A binder at this site must cover a patch of nonpolar side chains while accommodating the aspartates, exposed backbone and glycine-rich loop around it. The target is the PRC barrel domain of ribosome maturation factor RimM from Solibacter usitatus, and the binder is a nanobody.

Target sequence: EGEYFESDLIGCEVVDRQSGQSLGKVSAWDDGGGSGLLVVGDLLIPFARAICVEINPAAKRITVELPEGL

Starting nanobody: QLQLVESGGGLVQAGGSMRLSCAASGFSNIPAMGWHRQAPGKQRELVAKIVWRITYYDDSVKGRFTISRDNTKNTVYLQMNSLKVEDTAVYYCWAGAWDYDELVLYWGQGTQVTVSS

The two are predicted to dock like this:
């Protein structure tokens, strides 16, 4: 939930909710800006509830979604 | 300063082709870019977008339009082939960029595309 360690997130597969496609795995944590950033290849994804809509470290899966209406 | 600079547009015959470009400058992290269009008397509607690395197209343009992105230049392109009169609209480029953990949407000024029969 809101109490994840960085080590729990590294290795999680990041999946786009709209398409169901994998964006790759979290390789690192970046402390830059706001709530921190998941490093997924060349993507820097904010680790925030509005973006990471499902966080399941036990299944090694994080689901992300940009705001609807894009 | 944050800017979206659109180029391309104009008048083209039905069946023809046109390429639009939109360069984003001053942005540091742009997860999404795309194009919307607005025909006279209609709502602004999606044409195509790139979200993360994934492309999406409105059904009306699939097979005819191709969106692409050059990440080194933060530039999105829309290649429009087999143009139809119903593609006539103002085309707006847009970018969704991170402001900390919030996605902020920026719009270009719009470019007129007119397809004549």
């Amino acid at each position: 939930e809101g109490e994840y360690f960085e080590s729990d997130l590294i290795g999680c597969e990041v999946v786009d909710r709209q398409s169901g496609q994998s964006l790759g795995k979290v390789s690192a944590w970046d402390d830059g800006g706001g709530s921190g950033l998941l490093v997924v290849g060349d993507l820097l994804i904010p680790f925030a509830r509005a973006i990471c809509v499902e966080i399941n470290p036990a299944a090694k899966r994080i689901t992300v979604e940009l705001p609807e209406g894009l | 300063q944050l800017q979206l600079v659109e180029s391309g547009g104009g008048l083209v015959q039905a069946g023809g082709s046109m390429r639009l470009s939109c360069a984003a400058s001053g942005f540091s992290n742009i997860p999404a870019m795309g194009w919307h269009r607005q025909a006279p008397g209609k709502q602004r509607e999606l044409v195509a977008k790139i979200v993360w690395r994934i492309t999406y197209y409105d059904d009306s343009v699939k097979g005819r339009f191709t969106i692409s992105r050059d990440n080194t230049k933060n530039t999105v392109y829309l290649q429009m082939n087999s143009l139809k009169v119903e593609d006539t609209a103002v085309y707006y480029c847009w970018a969704g960029a991170w402001d900390y953990d919030e996605l902020v949407l920026y719009w270009g000024q719009g470019t007129q595309v007119t397809v004549s029969s």

All structures and binding effects here come from calculation, not experiment. Numbering is sequential along each chain and follows no antibody scheme. Mutations are always in the binder.

## Round 1

Q: In the binder's CDR2, Ile54 lies against target Asp16, Ser19, Gln21 and Leu23; in CDR3, Trp98 covers target Pro46 and Ile51. What do I54R and W98V do?

A: Predicted affinity decreases. Val98 keeps both partners. Arg54 hydrogen-bonds to Ser19 but leaves Asp16 and Leu23, and binder Trp52 and Tyr56 lose their hydrogen bonds to Asp16. That disturbance may be the cost, though neither mutation is isolated.

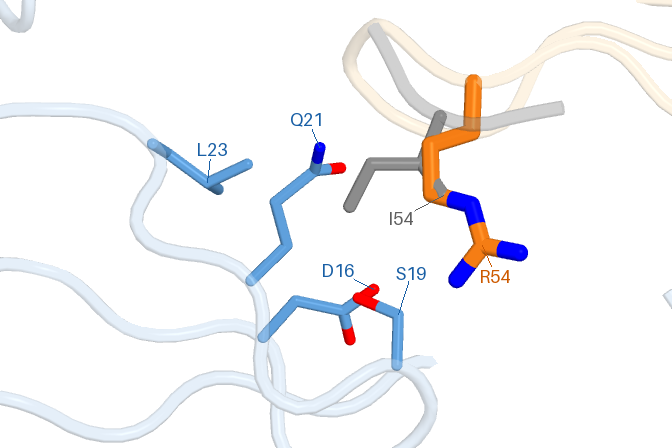
I54R, with the old side chain gray, the new one orange, and target Asp16, Ser19, Gln21 and Leu23 blue. Only one of the repeated predictions is pictured each time, with dashes for its possible hydrogen bonds; only those that persist from model to model count as bonds in the text.

## Round 2

Q: Binder Asn29 and Arg53 hydrogen-bond to target backbone, Asp101 touches target Ala48, and Leu103 meets target Leu66 and Pro67. How do N29D, R53L, D101Y and L103F fare?

A: The calculation disfavors them. Phe103 adds target Glu68, but Asp29 has no stable partner, and Leu53 and Tyr101 only graze the surface. The losses may together outweigh the gains.

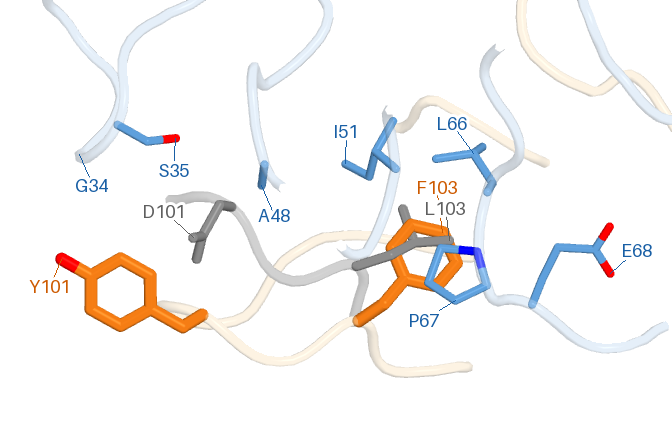
L103F and D101Y near target Gly34, Ala48, Leu66 and Pro67.

## Round 3

Q: Binder Trp98 rests on target Pro46 and Ile51. What does W98M do?

A: It is predicted to be neutral, so the starting design stays. Methionine reaches both residues, suggesting that a flexible nonpolar chain can stand in for the ring.

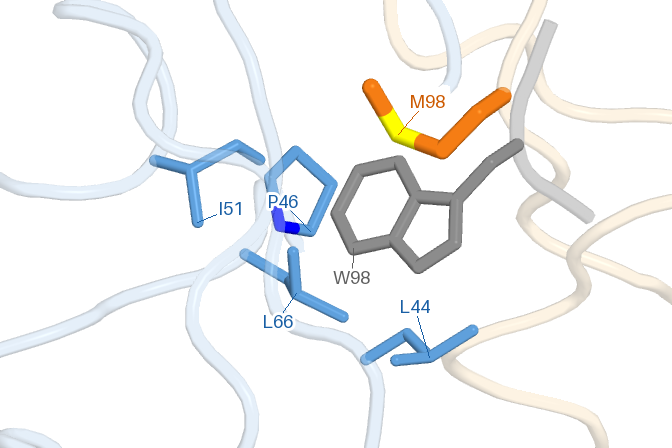
W98M beside target Pro46 and Ile51.

## Round 4

Q: Binder Trp52 hydrogen-bonds to target Asp16 and nestles among Leu23, Leu43, Ile45, Ile51, Val64 and Leu66. Binder Trp94 touches target Leu70, Trp98 covers Pro46, and Glu102 has no regular partner. What follows from W52G, W94A, W98L and E102D?

A: Predicted affinity is far lower, and no reliable complex emerges. Emptying the space Trp52 filled is a plausible cause, but three tryptophans go at once.

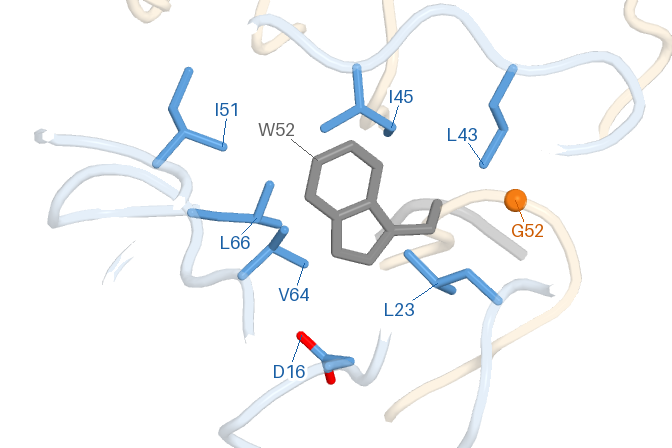
W52G amid target Asp16, Leu23, Leu43, Ile45 and Val64.

## Round 5

Q: Binder Arg53 forms a salt bridge with target Asp42, hydrogen-bonds to the backbone of Leu23 and Val40, and leans on Leu43. What is the effect of R53V?

A: Predicted affinity is essentially unchanged. Valine retains only the Leu43 contact. Arginine's polar bonds may do little more than repay the cost of shedding water.

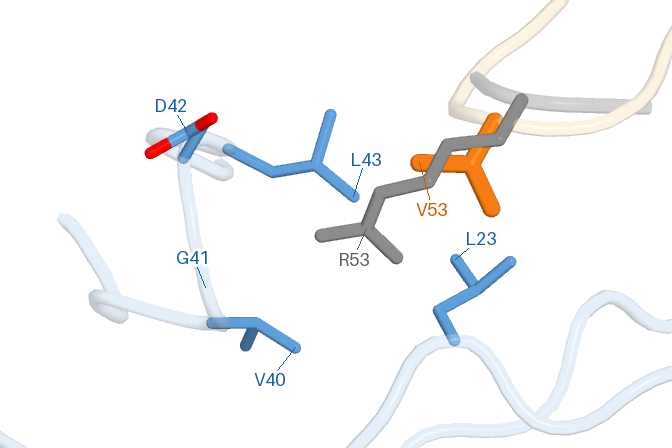
R53V with target Leu23, Val40, Asp42 and Leu43.

## Round 6

Q: In the binder's CDR1, Pro31 touches target Leu66. How does P31F compare?

A: The calculation has no clear preference. Phe31 adds target Ile51, but binder Asn29 loses its hydrogen bond and Trp52 leaves Leu66, so gains and losses may cancel.

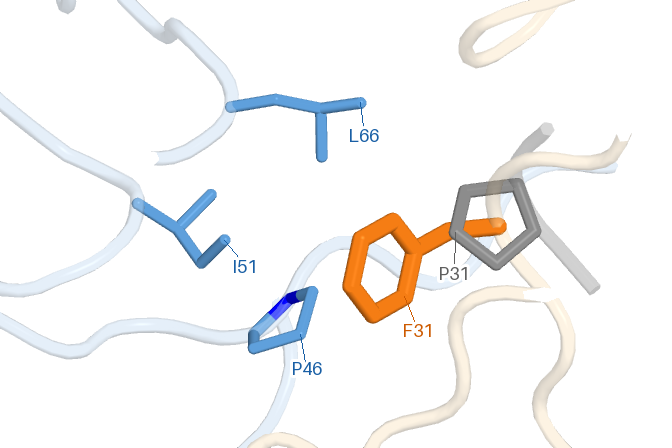
P31F near target Pro46, Ile51 and Leu66.

## Round 7

Q: Binder Asn29 hydrogen-bonds to the backbone of target Leu44, and Tyr100 lies on target Gly34. What do N29G and Y100D do?

A: The pair is predicted to be neutral. Gly29 has no lasting contact and Asp100 only brushes the target, suggesting that neither original side chain is essential.

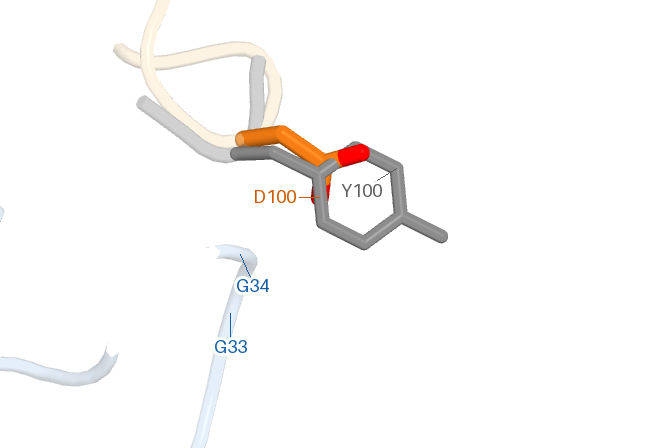
Y100D beside target Gly33 and Gly34.

## Round 8

Q: Binder Lys49 hydrogen-bonds to the backbone of target Leu70, while Arg53, Tyr100 and Leu103 meet target Asp42, Gly34 and Leu66, respectively. What about K49I, R53P, Y100V and L103Q?

A: They are strongly disfavored by the calculation, which cannot place the binder reliably. Proline may distort CDR2, and glutamine may suit leucine's nonpolar surroundings poorly.

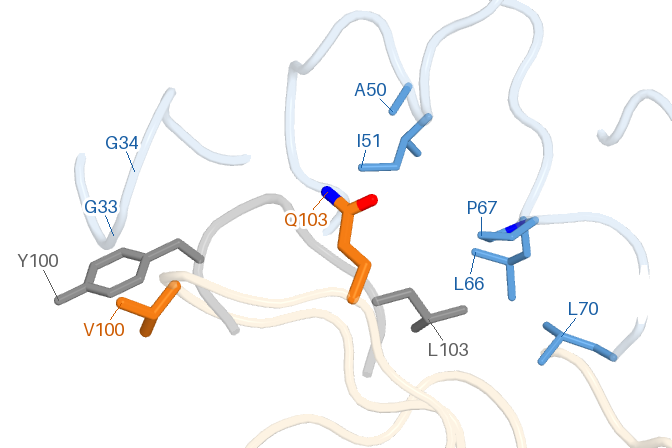
L103Q and Y100V, laid onto the earlier pose, near target Gly34, Leu66 and Pro67.

## Round 9

Q: Binder Lys49 reaches target Leu70, and Trp52 fills the nonpolar patch beside target Asp16. How do K49D and W52Y fare?

A: Predicted affinity decreases sharply, with no dependable binding geometry. Tyrosine may underfill the patch, or the charge reversal may be costly.

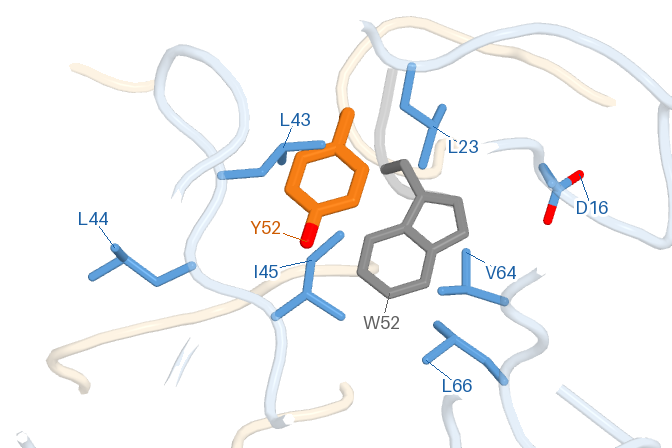
W52Y, laid onto the earlier pose, among target Asp16, Leu43, Ile45 and Val64.

## Round 10

Q: Binder Asn29 hydrogen-bonds to the backbone of target Leu44. What does N29I do?

A: Predicted affinity increases, making this the best design so far. Ile29 settles against target Leu37 and Pro46, although binder Trp52 loses contact with Asp16. Burying nonpolar surface probably outweighs the lost hydrogen bonds.

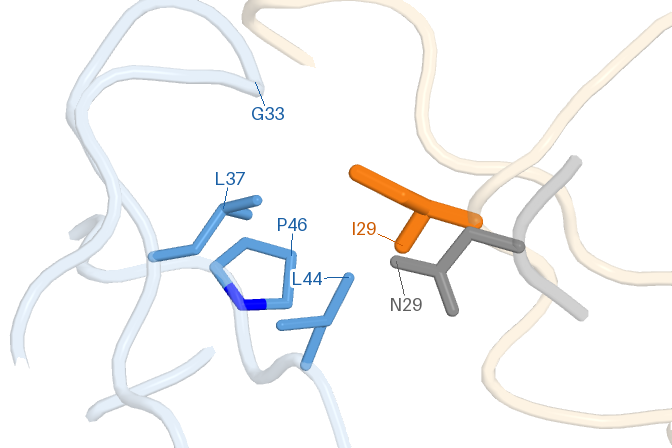
N29I with target Leu37, Leu44 and Pro46.

## Round 11

Q: With N29I carried forward, binder Ile54, Trp98, Tyr100 and Leu103 have partners including target Leu23, Pro46, Gly34 and Leu66, respectively. What follows from I54R, W98R, Y100S and L103M?

A: The set is predicted to be strongly deleterious and gives no trustworthy structure. Placing charges against nonpolar surface may contribute.

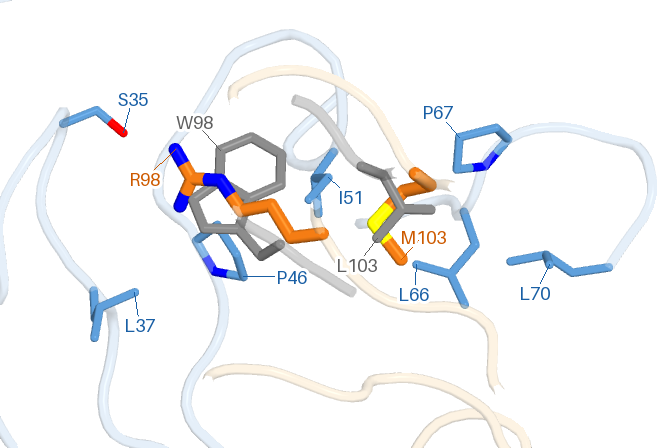
W98R and L103M near target Pro46, Ile51, Leu66 and Pro67.

## Round 12

Q: Binder Trp52 occupies the nonpolar patch, while Arg53, Tyr56 and Leu103 engage target Asp42, Asp16 and Leu66, respectively. How do W52Y, R53T, Y56Q and L103E compare?

A: Predicted affinity is much lower, and the complex is uncertain. W52Y again falls under suspicion, though burying glutamate at position 103 could also be costly.

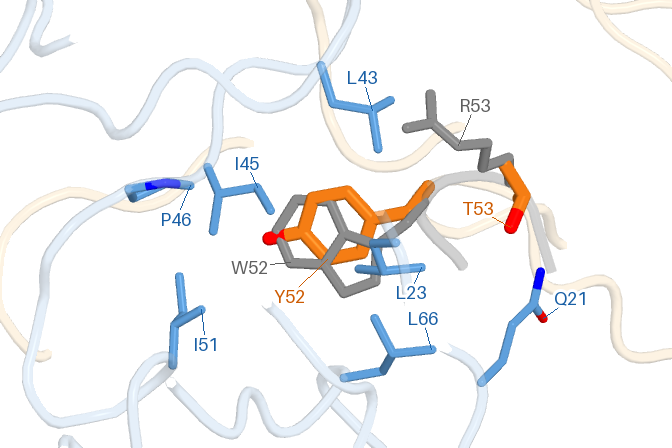
W52Y and R53T among target Leu23, Leu43, Ile45 and Leu66.

## Round 13

Q: Binder Ile54, Trp98, Tyr100 and Leu103 still meet target Leu23, Pro46, Gly34 and Leu66. What if I54R, Y100S and L103M come with W98Q?

A: The calculation strongly disfavors this set too, finding no convincing arrangement. A charge at position 98 therefore seems insufficient to explain round 11; the shared mutations or the loss of nonpolar bulk may matter.

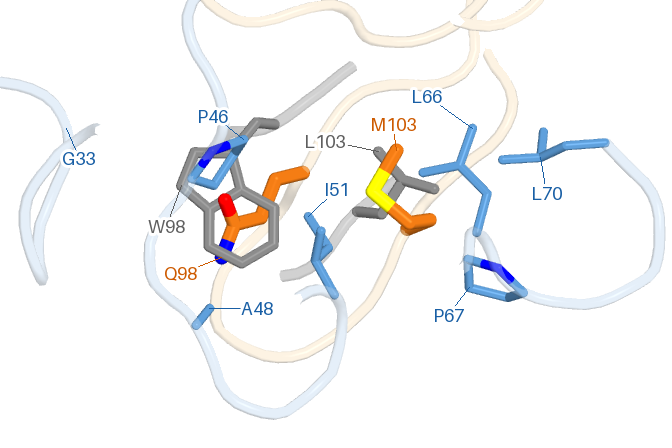
W98Q and L103M near target Gly33, Pro46, Ile51 and Leu66.

## Round 14

Q: Binder Tyr100 lies along target Gly33 and Gly34. What does Y100G do?

A: Predicted affinity holds about level, and tyrosine stays. Gly100 merely skims Gly34, so the ring apparently contributes little.

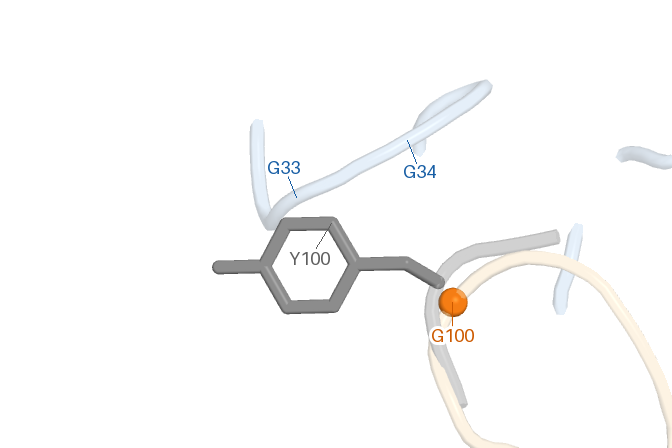
Y100G beside target Gly33 and Gly34.

## Round 15

Q: Binder Pro31 touches target Leu66, while Gly96 in CDR3 has no consistent partner. What about P31L and G96I?

A: The pair is predicted to be beneficial and joins the best design so far. Leu31 spans target Pro46 and Leu66, and Ile96 also reaches Leu66. Binder Trp52 regains its bond to Asp16, while Trp94 leaves Leu70. Fuller packing around Leu66 is a likely reason, with neither mutation separately credited.

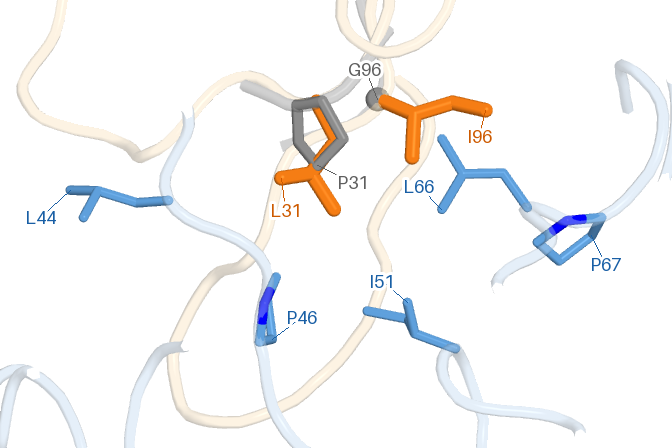
P31L and G96I around target Pro46, Ile51 and Leu66.

## Round 16

Q: Binder Trp52 fills its patch, Arg53 pairs with target Asp42, Asp99 has no stable contact, and Asp101 now hydrogen-bonds to the backbone of target Ser35. How do W52L, R53G, D99E and D101E fare?

A: Predicted affinity is lower. Glu101 adds a bond to Ser35, but Leu52 reaches only target Val64 and Leu66, and Gly53 hardly meets Leu43. Since R53V is neutral, shrinking residue 52 is the likelier cause, though glycine could loosen the loop.

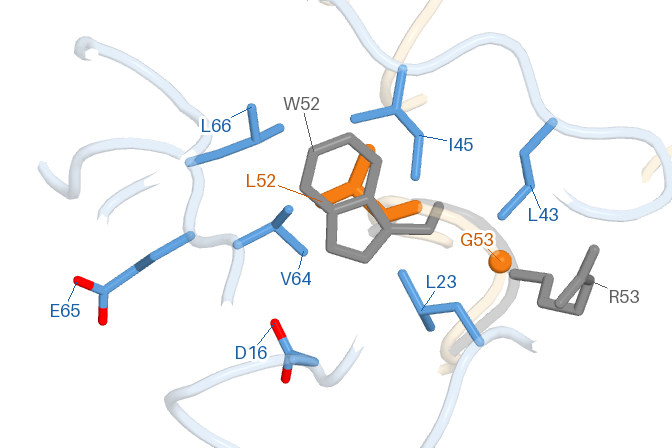
W52L and R53G among target Asp16, Leu43, Val64 and Leu66.

## Round 17

Q: Binder Ile29 touches target Leu37 and binder Val51 touches Leu66, while Tyr56 and Asp101 hydrogen-bond to target Asp16 and Ser35, respectively. What do I29N, V51I, Y56S and D101L do?

A: The calculation favors them, and all four are kept. Asn29 recovers its bond to target Leu44, binder Ile51 stays on Leu66, and Ser56 disengages. Leu101 lies against target Gly34 and Ser35, and both its backbone and binder Trp98 hydrogen-bond to the Gly33 backbone. Binder framework residue Asn71 bonds to target Asp42. A closer fit to the glycine-rich loop may explain the gain, but no mutation is isolated.

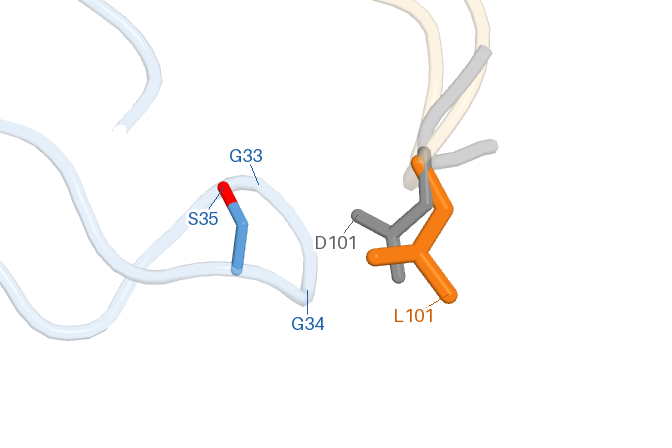
D101L beside target Gly33, Gly34 and Ser35.

## Round 18

Q: Binder Leu103 now contacts target Ile51, Leu66, Pro67 and Leu70. What does L103M do?

A: It is predicted to be deleterious, so leucine stays. Methionine loses Leu66 and Leu70, suggesting that leucine's branched shape fits this surface better.

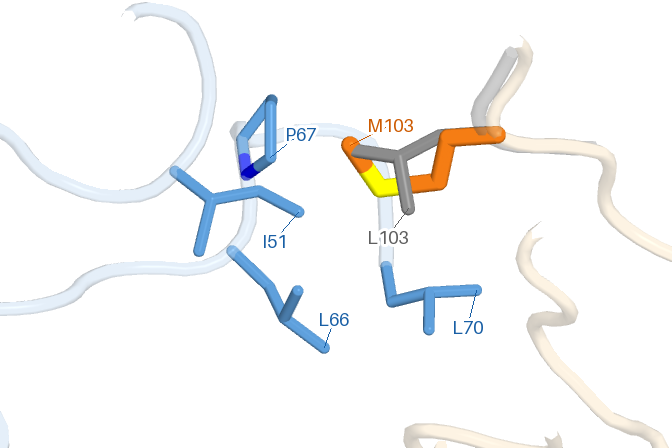
L103M with target Ile51, Leu66, Pro67 and Leu70.

## What the predictions favor

The best design overall comes from round 17. It differs from the start by P31L, V51I, Y56S, G96I and D101L, with far higher predicted affinity and a confidently modelled interface.

Final sequence: QLQLVESGGGLVQAGGSMRLSCAASGFSNILAMGWHRQAPGKQRELVAKIIWRITSYDDSVKGRFTISRDNTKNTVYLQMNSLKVEDTAVYYCWAIAWDYLELVLYWGQGTQVTVSS

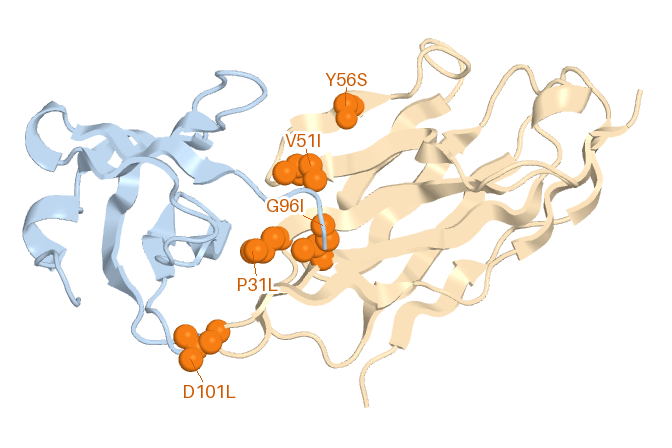
The final complex, with the target pale blue, the binder pale orange, and side chains that differ from the start as orange spheres.

The predictions favor a nonpolar core: binder Trp52 in the patch beside target Asp16, and Leu31, Ile96 and Leu103 around target Leu66. They also favor keeping binder Ile54 against target Leu23, and tryptophan or methionine at position 98 over Pro46. Leu101 fits the target's glycine-rich loop. Most of these preferences, including Trp52, rest on combined mutations; that for Leu103 over methionine is tested alone.

Binder positions 53 and 100 tolerate smaller side chains. At position 29, isoleucine is favored on its own, yet asparagine serves in the best combination. The changes to avoid, by these predictions, are shrinking Trp52, replacing Leu103, and combinations that put charged or polar side chains at binder positions 54, 98 or 103.